# Nanobody design against a Lactobacillaceae glycosyltransferase family 2 protein

Target: MATSKLTIVVPAYNEEEVLTSSVQKLLAVEDQIAAQTVLGQRADILIVDEGSMDHTWDIIEKLHAMNSRVRGLRFSRNFGHQSALIAGMSEAVKTADMIVTIDADLQDDPDKIGDMVDAYADGADIVYGVRNNRETDSWFKRTPAQGYY

Starting nanobody: QVQLVESGGGLVQTGGSLRLSCAASGRTSRIYLVGWFRQAPGKEREFVSSITWRGGNTFYANSVKGRFTISRDNAKNTVYLQMNSLKAEDTAVYYCAALYPLTDNTPLRVFRAYWGQGTQVTVSS

Folding the sequences together gives this model.
Amino acid sequence: MATSKLTIVVPAYNEEEVLTSSVQKLLAVEDQIAAQTVLGQRADILIVDEGSMDHTWDIIEKLHAMNSRVRGLRFSRNFGHQSALIAGMSEAVKTADMIVTIDADLQDDPDKIGDMVDAYADGADIVYGVRNNRETDSWFKRTPAQGYY
Amino acid sequence: QVQLVESGGGLVQTGGSLRLSCAASGRTSRIYLVGWFRQAPGKEREFVSSITWRGGNTFYANSVKGRFTISRDNAKNTVYLQMNSLKAEDTAVYYCAALYPLTDNTPLRVFRAYWGQGTQVTVSS
């Protein structure tokens, strides 16, 4: 029986300095999710190279060789961030039930992914913002009226 | 929660045209993106075209650019794929899919994919 699959889509443009550490962190997050949900048991990472001119693609190839859960898409040149996201999401949707997008520099807290997956597993339709830590989340409670009937 | 229903498939001669429809129902106002995908026997599923729900920005696979046009009818919550100049290699089951955001107003975005059932397109000589 096929289980639900999570794909993390990571657009990257000239990210040679951070990409390895960012992907290692995301893999660790997926491992934590796998301990708690079926979504994490088949989770992968799809890196979308936006047409980088540095060693970003070489790093993607190395990460894939080291871990088949890391996959890549490459543009021949930079067609813009939105195009990379759409391409990545269009590829991910072929096999994933849940898709998370996050930039390669991890300025957004990747540990929030676990909280969002937990909310999805509990049947939540919309999750507004997940705090970076429990002390600072003042916007977590906001919900749109039409999202709840 | 969104339901998608494809229609408009059929048998058509090379050089002919078909229009596929993907009717969305449920909580459609939040849809981010609708895409068309296709899968021929013995091949992997491939991207055909997509349109953003807001703004109507369109994207096409190179193999269909200039022949296929994606559009949305806002009043009917329906996405169309107009397929012209059809070729034998366009024969496939065509699926629509919608990406529905589970998060709002946050840089970290989480989406759920919803799929239609598929509609067969057969192009014969």

Nothing was tested at the bench, so all structures and effects on binding here are model predictions.

## CDR3 and CDR2

The first step was R109M (numbering is sequential along each chain), and its predicted effect on binding was favorable. In CDR3, the nanobody's Arg109 made a backbone-to-backbone hydrogen bond with target Thr101, and Met109 kept it. The contacts did not explain the gain, though an uncharged side chain may sit more comfortably beside this target strand. R109M became the parent.

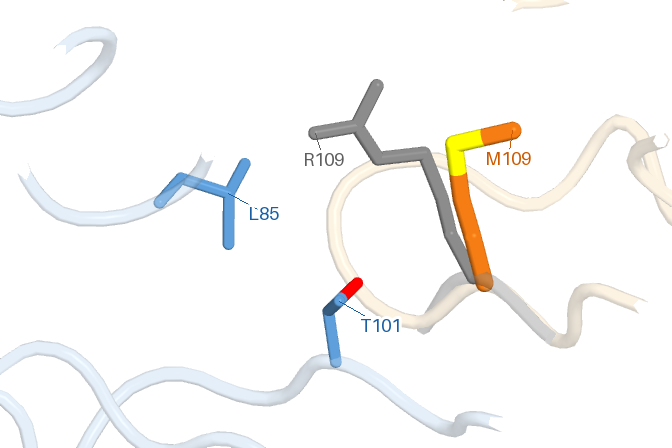
R109M near target Leu85 and Thr101, with the old side chain gray, the new one orange and target residues blue. These views use one predicted model apiece and draw its polar contacts as dashes; the discussion ignores those that don't recur across predictions.

The L102W variant probably bound far less strongly than the parent. Leu102, in CDR3, lay against target Tyr120 and hydrogen-bonded to it through the backbone. Tryptophan spread across target Met116, Ala119 and Tyr120 and bonded to the backbone of Ala124 instead, while the nanobody's Leu108 lost target Asp108. The large ring may have pushed the loop out of place, and Leu102 stayed.

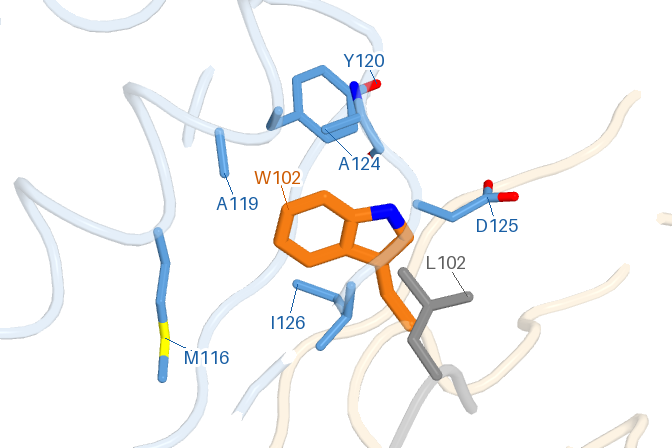
L102W with target Met116, Ala119, Tyr120 and Ala124, the old binder overlaid on the new pose.

With F59E, modelled binding fell far short of the parent's. Phe59, in CDR2, rested on Ser83 and Ile86 of a target helix, whereas glutamate only grazed Ile86. The pose shifted, and the nanobody's Tyr32 also lost Ile86. A charged group was presumably a poor cover for this hydrophobic side chain, and the mutation was dropped.

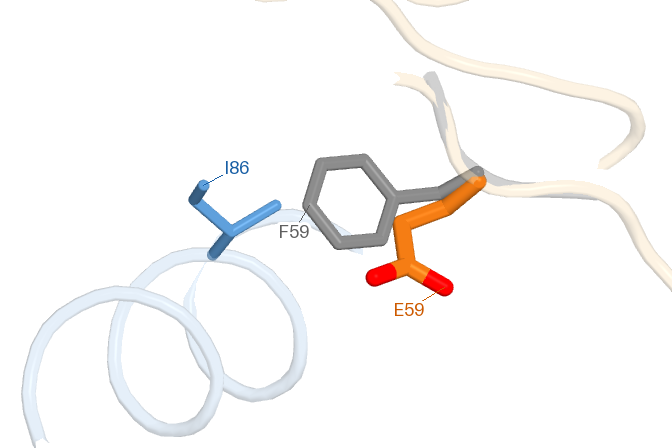
F59E beside target Ile86, the old binder overlaid on the new pose.

## CDR3 positions 108 and 109

Incorporating L108I was predicted to boost affinity. Leucine and isoleucine both nestled among target Ile102, Asp108, Ile113 and Met116, so no new partner accounted for the gain. Isoleucine branches closer to the backbone, which may have fitted this mostly hydrophobic pocket better or favored an extended loop. The parent became R109M+L108I.

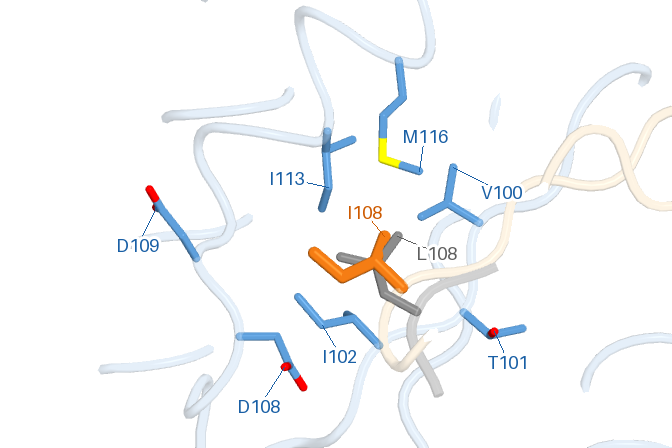
L108I among target Ile102, Asp108, Ile113 and Met116, the old binder overlaid on the new pose.

Once M109V was made, the nanobody was expected to grip the target more loosely than the parent did. The backbone bond to target Thr101 survived, but the pose moved: the nanobody's Tyr32 lost target Ile86, and its Phe59 lost target Ser83. Short, branched valine may have been less adaptable here than methionine, which stayed.

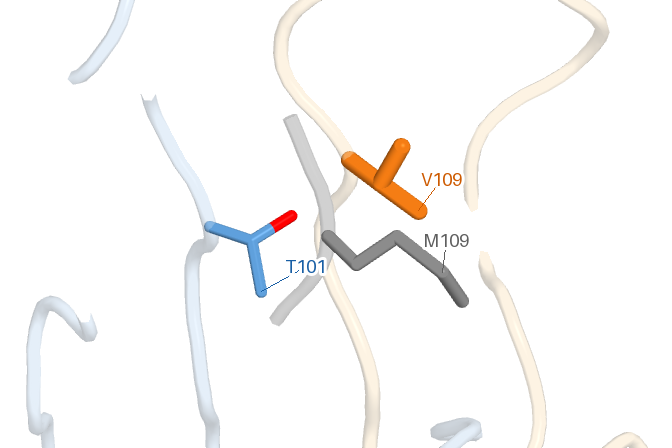
M109V beside target Thr101.

The computed effect of M109F was strongly detrimental. Again the bond to target Thr101 held and the pose shifted, this time costing the nanobody's Leu102 its backbone bond to target Tyr120. Together, the residues tried at 109 suggested a preference for a flexible, unbranched, uncharged side chain, rather than hydrophobicity alone. Met109 was retained.

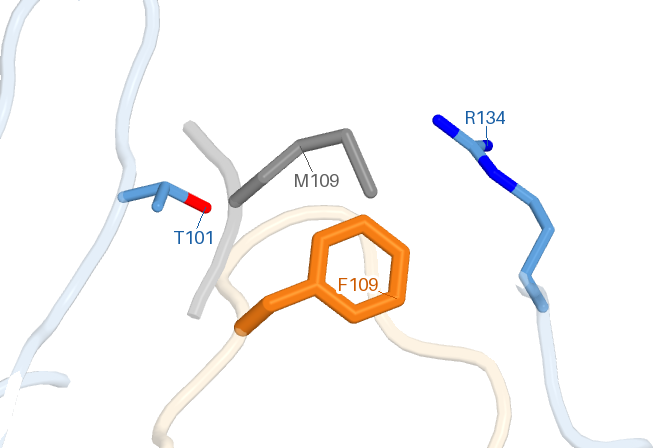
M109F near target Thr101 and Arg134.

## Around the target's Ile86 and Met89

The T52I variant probably bound about as strongly as the parent. Thr52, in CDR2, only brushed target Gln82 and Ile86, and isoleucine made fuller contact with both. Other nanobody residues already covered Ile86, which may be why the extra packing added little. It was not carried forward.

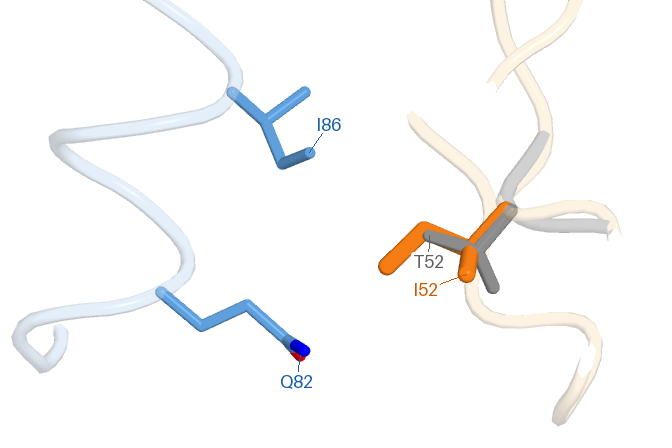
T52I with target Gln82 and Ile86.

The F111Y variant's predicted binding paralleled the parent's. Either CDR3 ring lay against target Met89 and Thr101, with the backbone bonded to that of target Ile99. The added hydroxyl seemed to be tolerated without finding a partner, so Phe111 remained.

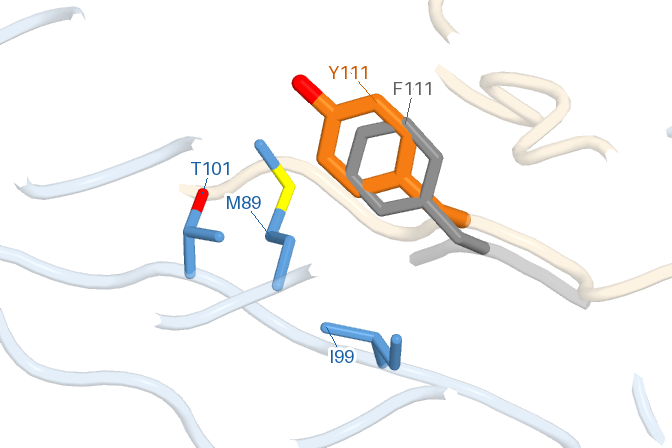
F111Y with target Met89, Ile99 and Thr101.

Incorporating Y32I was predicted to reduce affinity. Tyr32, in CDR1, spanned target Ile86 and Met89, while isoleucine scarcely reached Met89. The pose shifted, and the nanobody's Phe37, Phe59 and Leu99 lost target Ser90, Ser83 and Ile99, respectively, although its Phe111 gained side-chain contact with Ile99. The ring's reach probably helped seat the nanobody on the helix, and Tyr32 was kept.

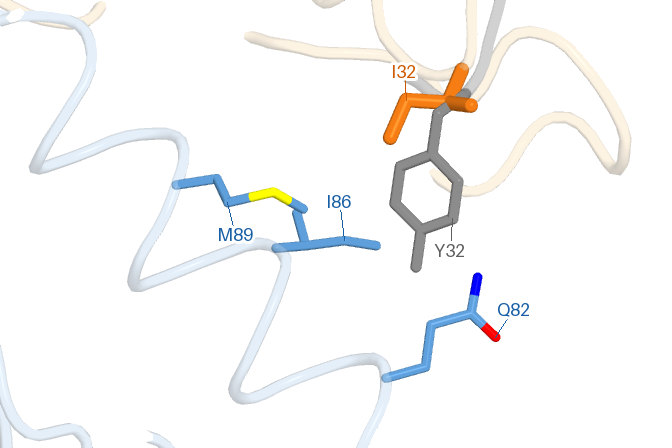
Y32I near target Gln82, Ile86 and Met89.

## Along CDR3

With T103V in place, the modelled grip was about as tight as the parent's. Thr103 skimmed target Met116 and Tyr120. Valine, similar in shape but nonpolar, settled against Tyr120, while the nanobody's Leu102 lost its backbone bond to that residue. The gain and loss may have cancelled, and the parent was unchanged.

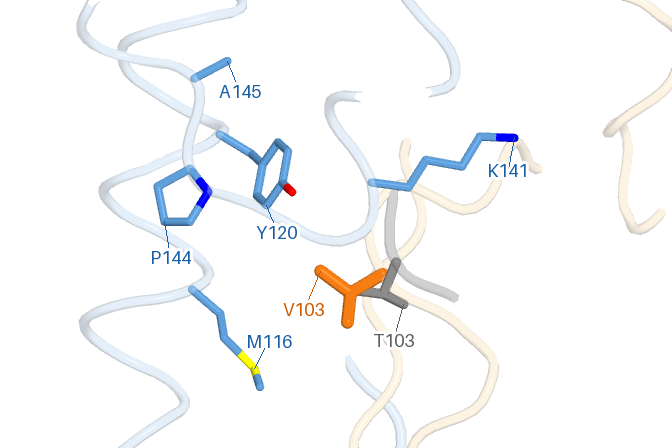
T103V with nearby target residues, including Met116 and Tyr120.

L102D had a strongly detrimental predicted effect. Aspartate gave up leucine's contacts with target Tyr120 and instead touched target Ile126, forming a backbone-to-backbone bond there. In the shifted pose, the nanobody's Arg112 reached Tyr120, but its Ile108 lost target Ile113. Taken with L102W, this suggested that the site needed a medium-sized hydrophobic residue, and leucine stayed.

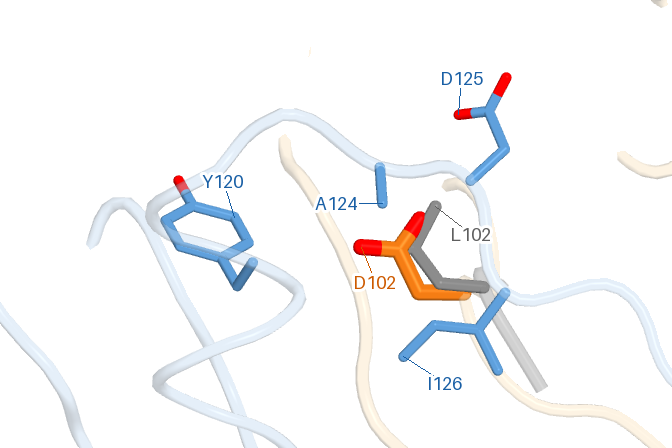
L102D near target Tyr120, Ala124, Asp125 and Ile126, the old binder overlaid on the new pose.

The A113I variant probably bound about as well as the parent. The nanobody's Ala113 made a backbone-to-backbone bond with target Asp97, which isoleucine traded for packing against target Val93, Ala96, Asp97 and Ile99. Side-chain contact with target Ile99 also passed from the nanobody's Leu99 to its Phe111. This looked like an even exchange, and it was not adopted.

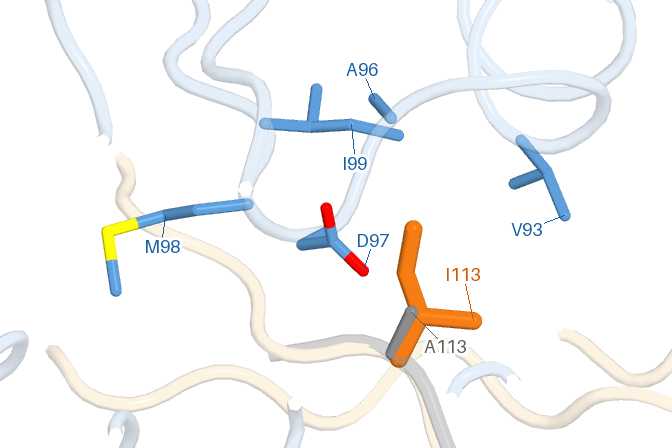
A113I among target Val93, Ala96, Asp97 and Ile99, the old binder overlaid on the new pose.

Computed binding of the V110L variant matched the parent's. Val110 touched target Met98, Val100, Met116 and Tyr120, whereas leucine kept only the methionines. The pose moved and the nanobody's Tyr32 lost target Ile86, yet the contacts did not explain why this cost so little. Val110 was left in place.

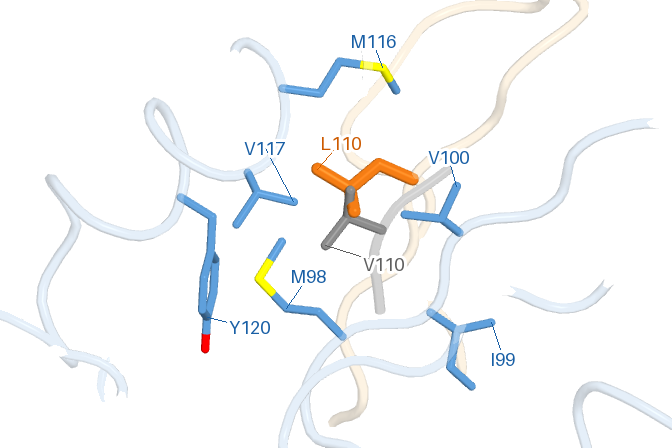
V110L with nearby target residues, including Met98, Val100, Met116 and Tyr120.

Incorporating P101Q was predicted to raise affinity. Neither proline nor glutamine at this CDR3 position touched the target consistently, but the nanobody's Phe111 gained side-chain contact with target Ile99. Removing proline's backbone constraint may have let the loop settle better, although that Phe111 contact had also appeared in variants that did not improve. The parent became R109M+L108I+P101Q.

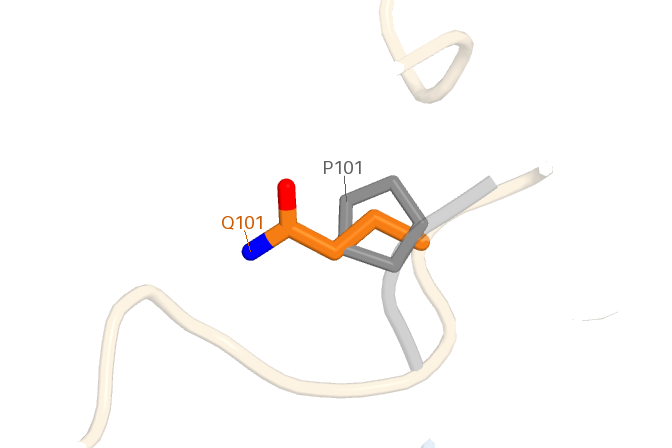
P101Q, with no target residue close enough to be drawn.

## The target's Ile86 helix and the interface rim

Once S50R was made, the predicted grip was looser than the parent's. Ser50, in CDR2, lightly touched target Ile86 and Ser90. Arginine pressed against Ile86, but the pose shifted, the nanobody's Tyr32 and Phe59 both lost that residue, and Phe59 also lost target Ser83. The long, charged side chain probably crowded out the aromatic rings, so Ser50 stayed.

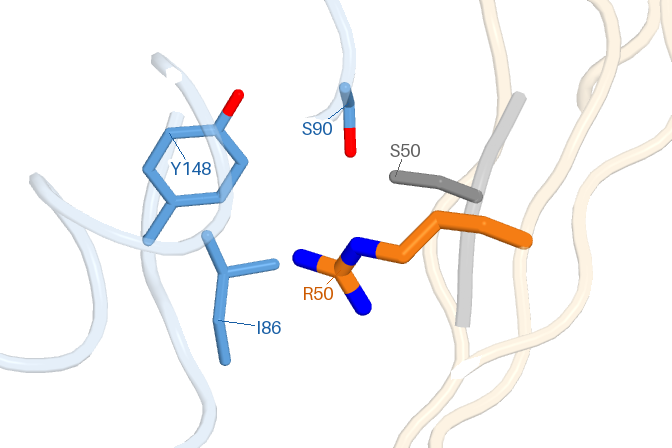
S50R near target Ile86, Ser90 and Tyr148.

The modelled effect of L33Y was neutral. Leu33, in CDR1, contacted target Ile86. Tyrosine kept that contact and extended to target Ser90, forming a hydrogen bond, but the nanobody's Tyr32 lost Ile86. The neighboring rings may have competed for space, and the mutation was not kept.

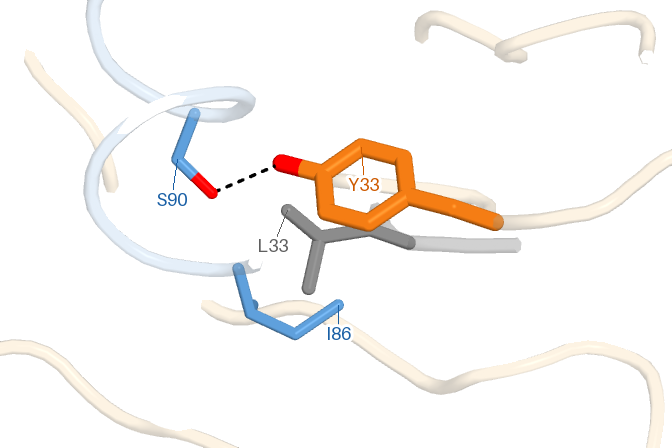
L33Y with target Ile86 and Ser90.

The R30H variant probably bound as strongly as the parent. In the parent, Arg30 of CDR1 had no persistent target contact, while histidine leaned against target Tyr128. This contact may have been too peripheral to matter, and Arg30 remained.

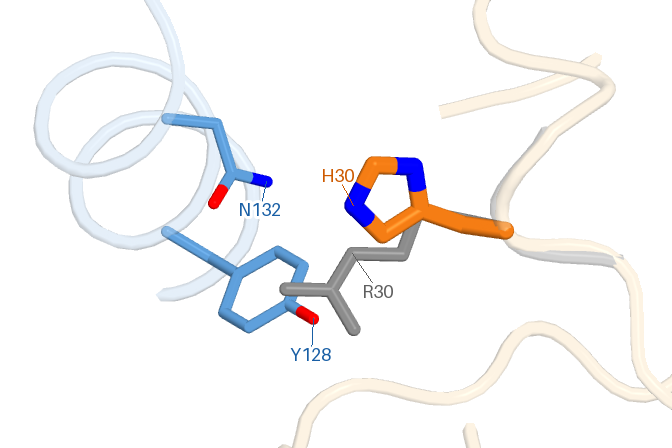
R30H near target Tyr128 and Asn132, the old binder overlaid on the new pose.

The R112S variant's predicted binding was level with the parent's. Arg112, in CDR3, grazed target Asp97 and Tyr120, and serine grazed only Asp97. The nanobody's Asn57 gained a hydrogen bond to target Gln82, while its Phe111 and Ala113 lost packing against target Ile99 and Asp97, respectively. The arginine's charge apparently contributed little, and the parent stood.

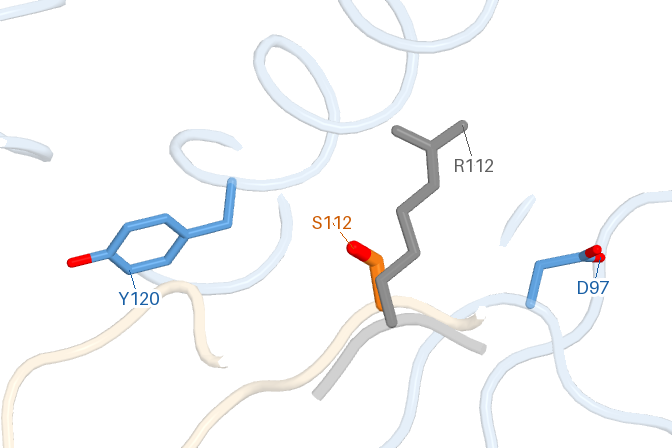
R112S near target Asp97 and Tyr120.

## The complex as a whole

The best design was R109M+L108I+P101Q, with every mutation in CDR3. It was predicted to bind far better than the starting nanobody, and its interface was modelled with confidence.

Final nanobody: QVQLVESGGGLVQTGGSLRLSCAASGRTSRIYLVGWFRQAPGKEREFVSSITWRGGNTFYANSVKGRFTISRDNAKNTVYLQMNSLKAEDTAVYYCAALYQLTDNTPIMVFRAYWGQGTQVTVSS

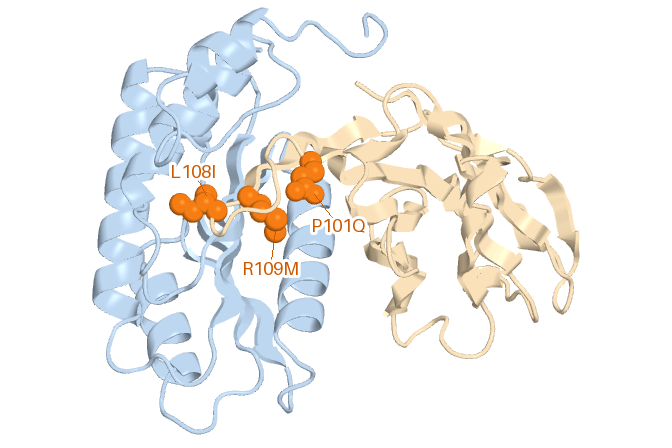
The final complex, with the target pale blue, the nanobody pale orange and side chains that differ from the start shown as orange spheres.

## What this target wants

The predictions favored a CDR3 running alongside the target's strand, with the backbones of nanobody Met109, Phe111 and Ala113 bonded to target Thr101, Ile99 and Asp97. The side chains there were largely hydrophobic: isoleucine at 108 for the pocket lined by target Ile102, Ile113 and Met116, flexible methionine at 109, valine or leucine at 110, and phenylalanine or tyrosine at 111. Earlier in the loop, leucine was preferred at 102, against target Tyr120, and glutamine over proline at 101.

On the target helix carrying Ile86 and Met89, the predictions favored aromatic rings at nanobody positions 32 and 59, with a small residue at 50. The nanobody's Leu99 and framework Phe37, Phe47 and Trp115 covered the stretch from target Met89 to Lys94, though they were never varied.

The changes to avoid, by these predictions, were charge at nanobody positions 50, 59 and 102, bulky rings at 102 and 109, valine at 109, and loss of the ring at 32. Extra contacts at 30, 33, 52, 103 and 113 brought no clear gain. The computed improvements came instead from adjusting CDR3 while preserving the contacts it already made.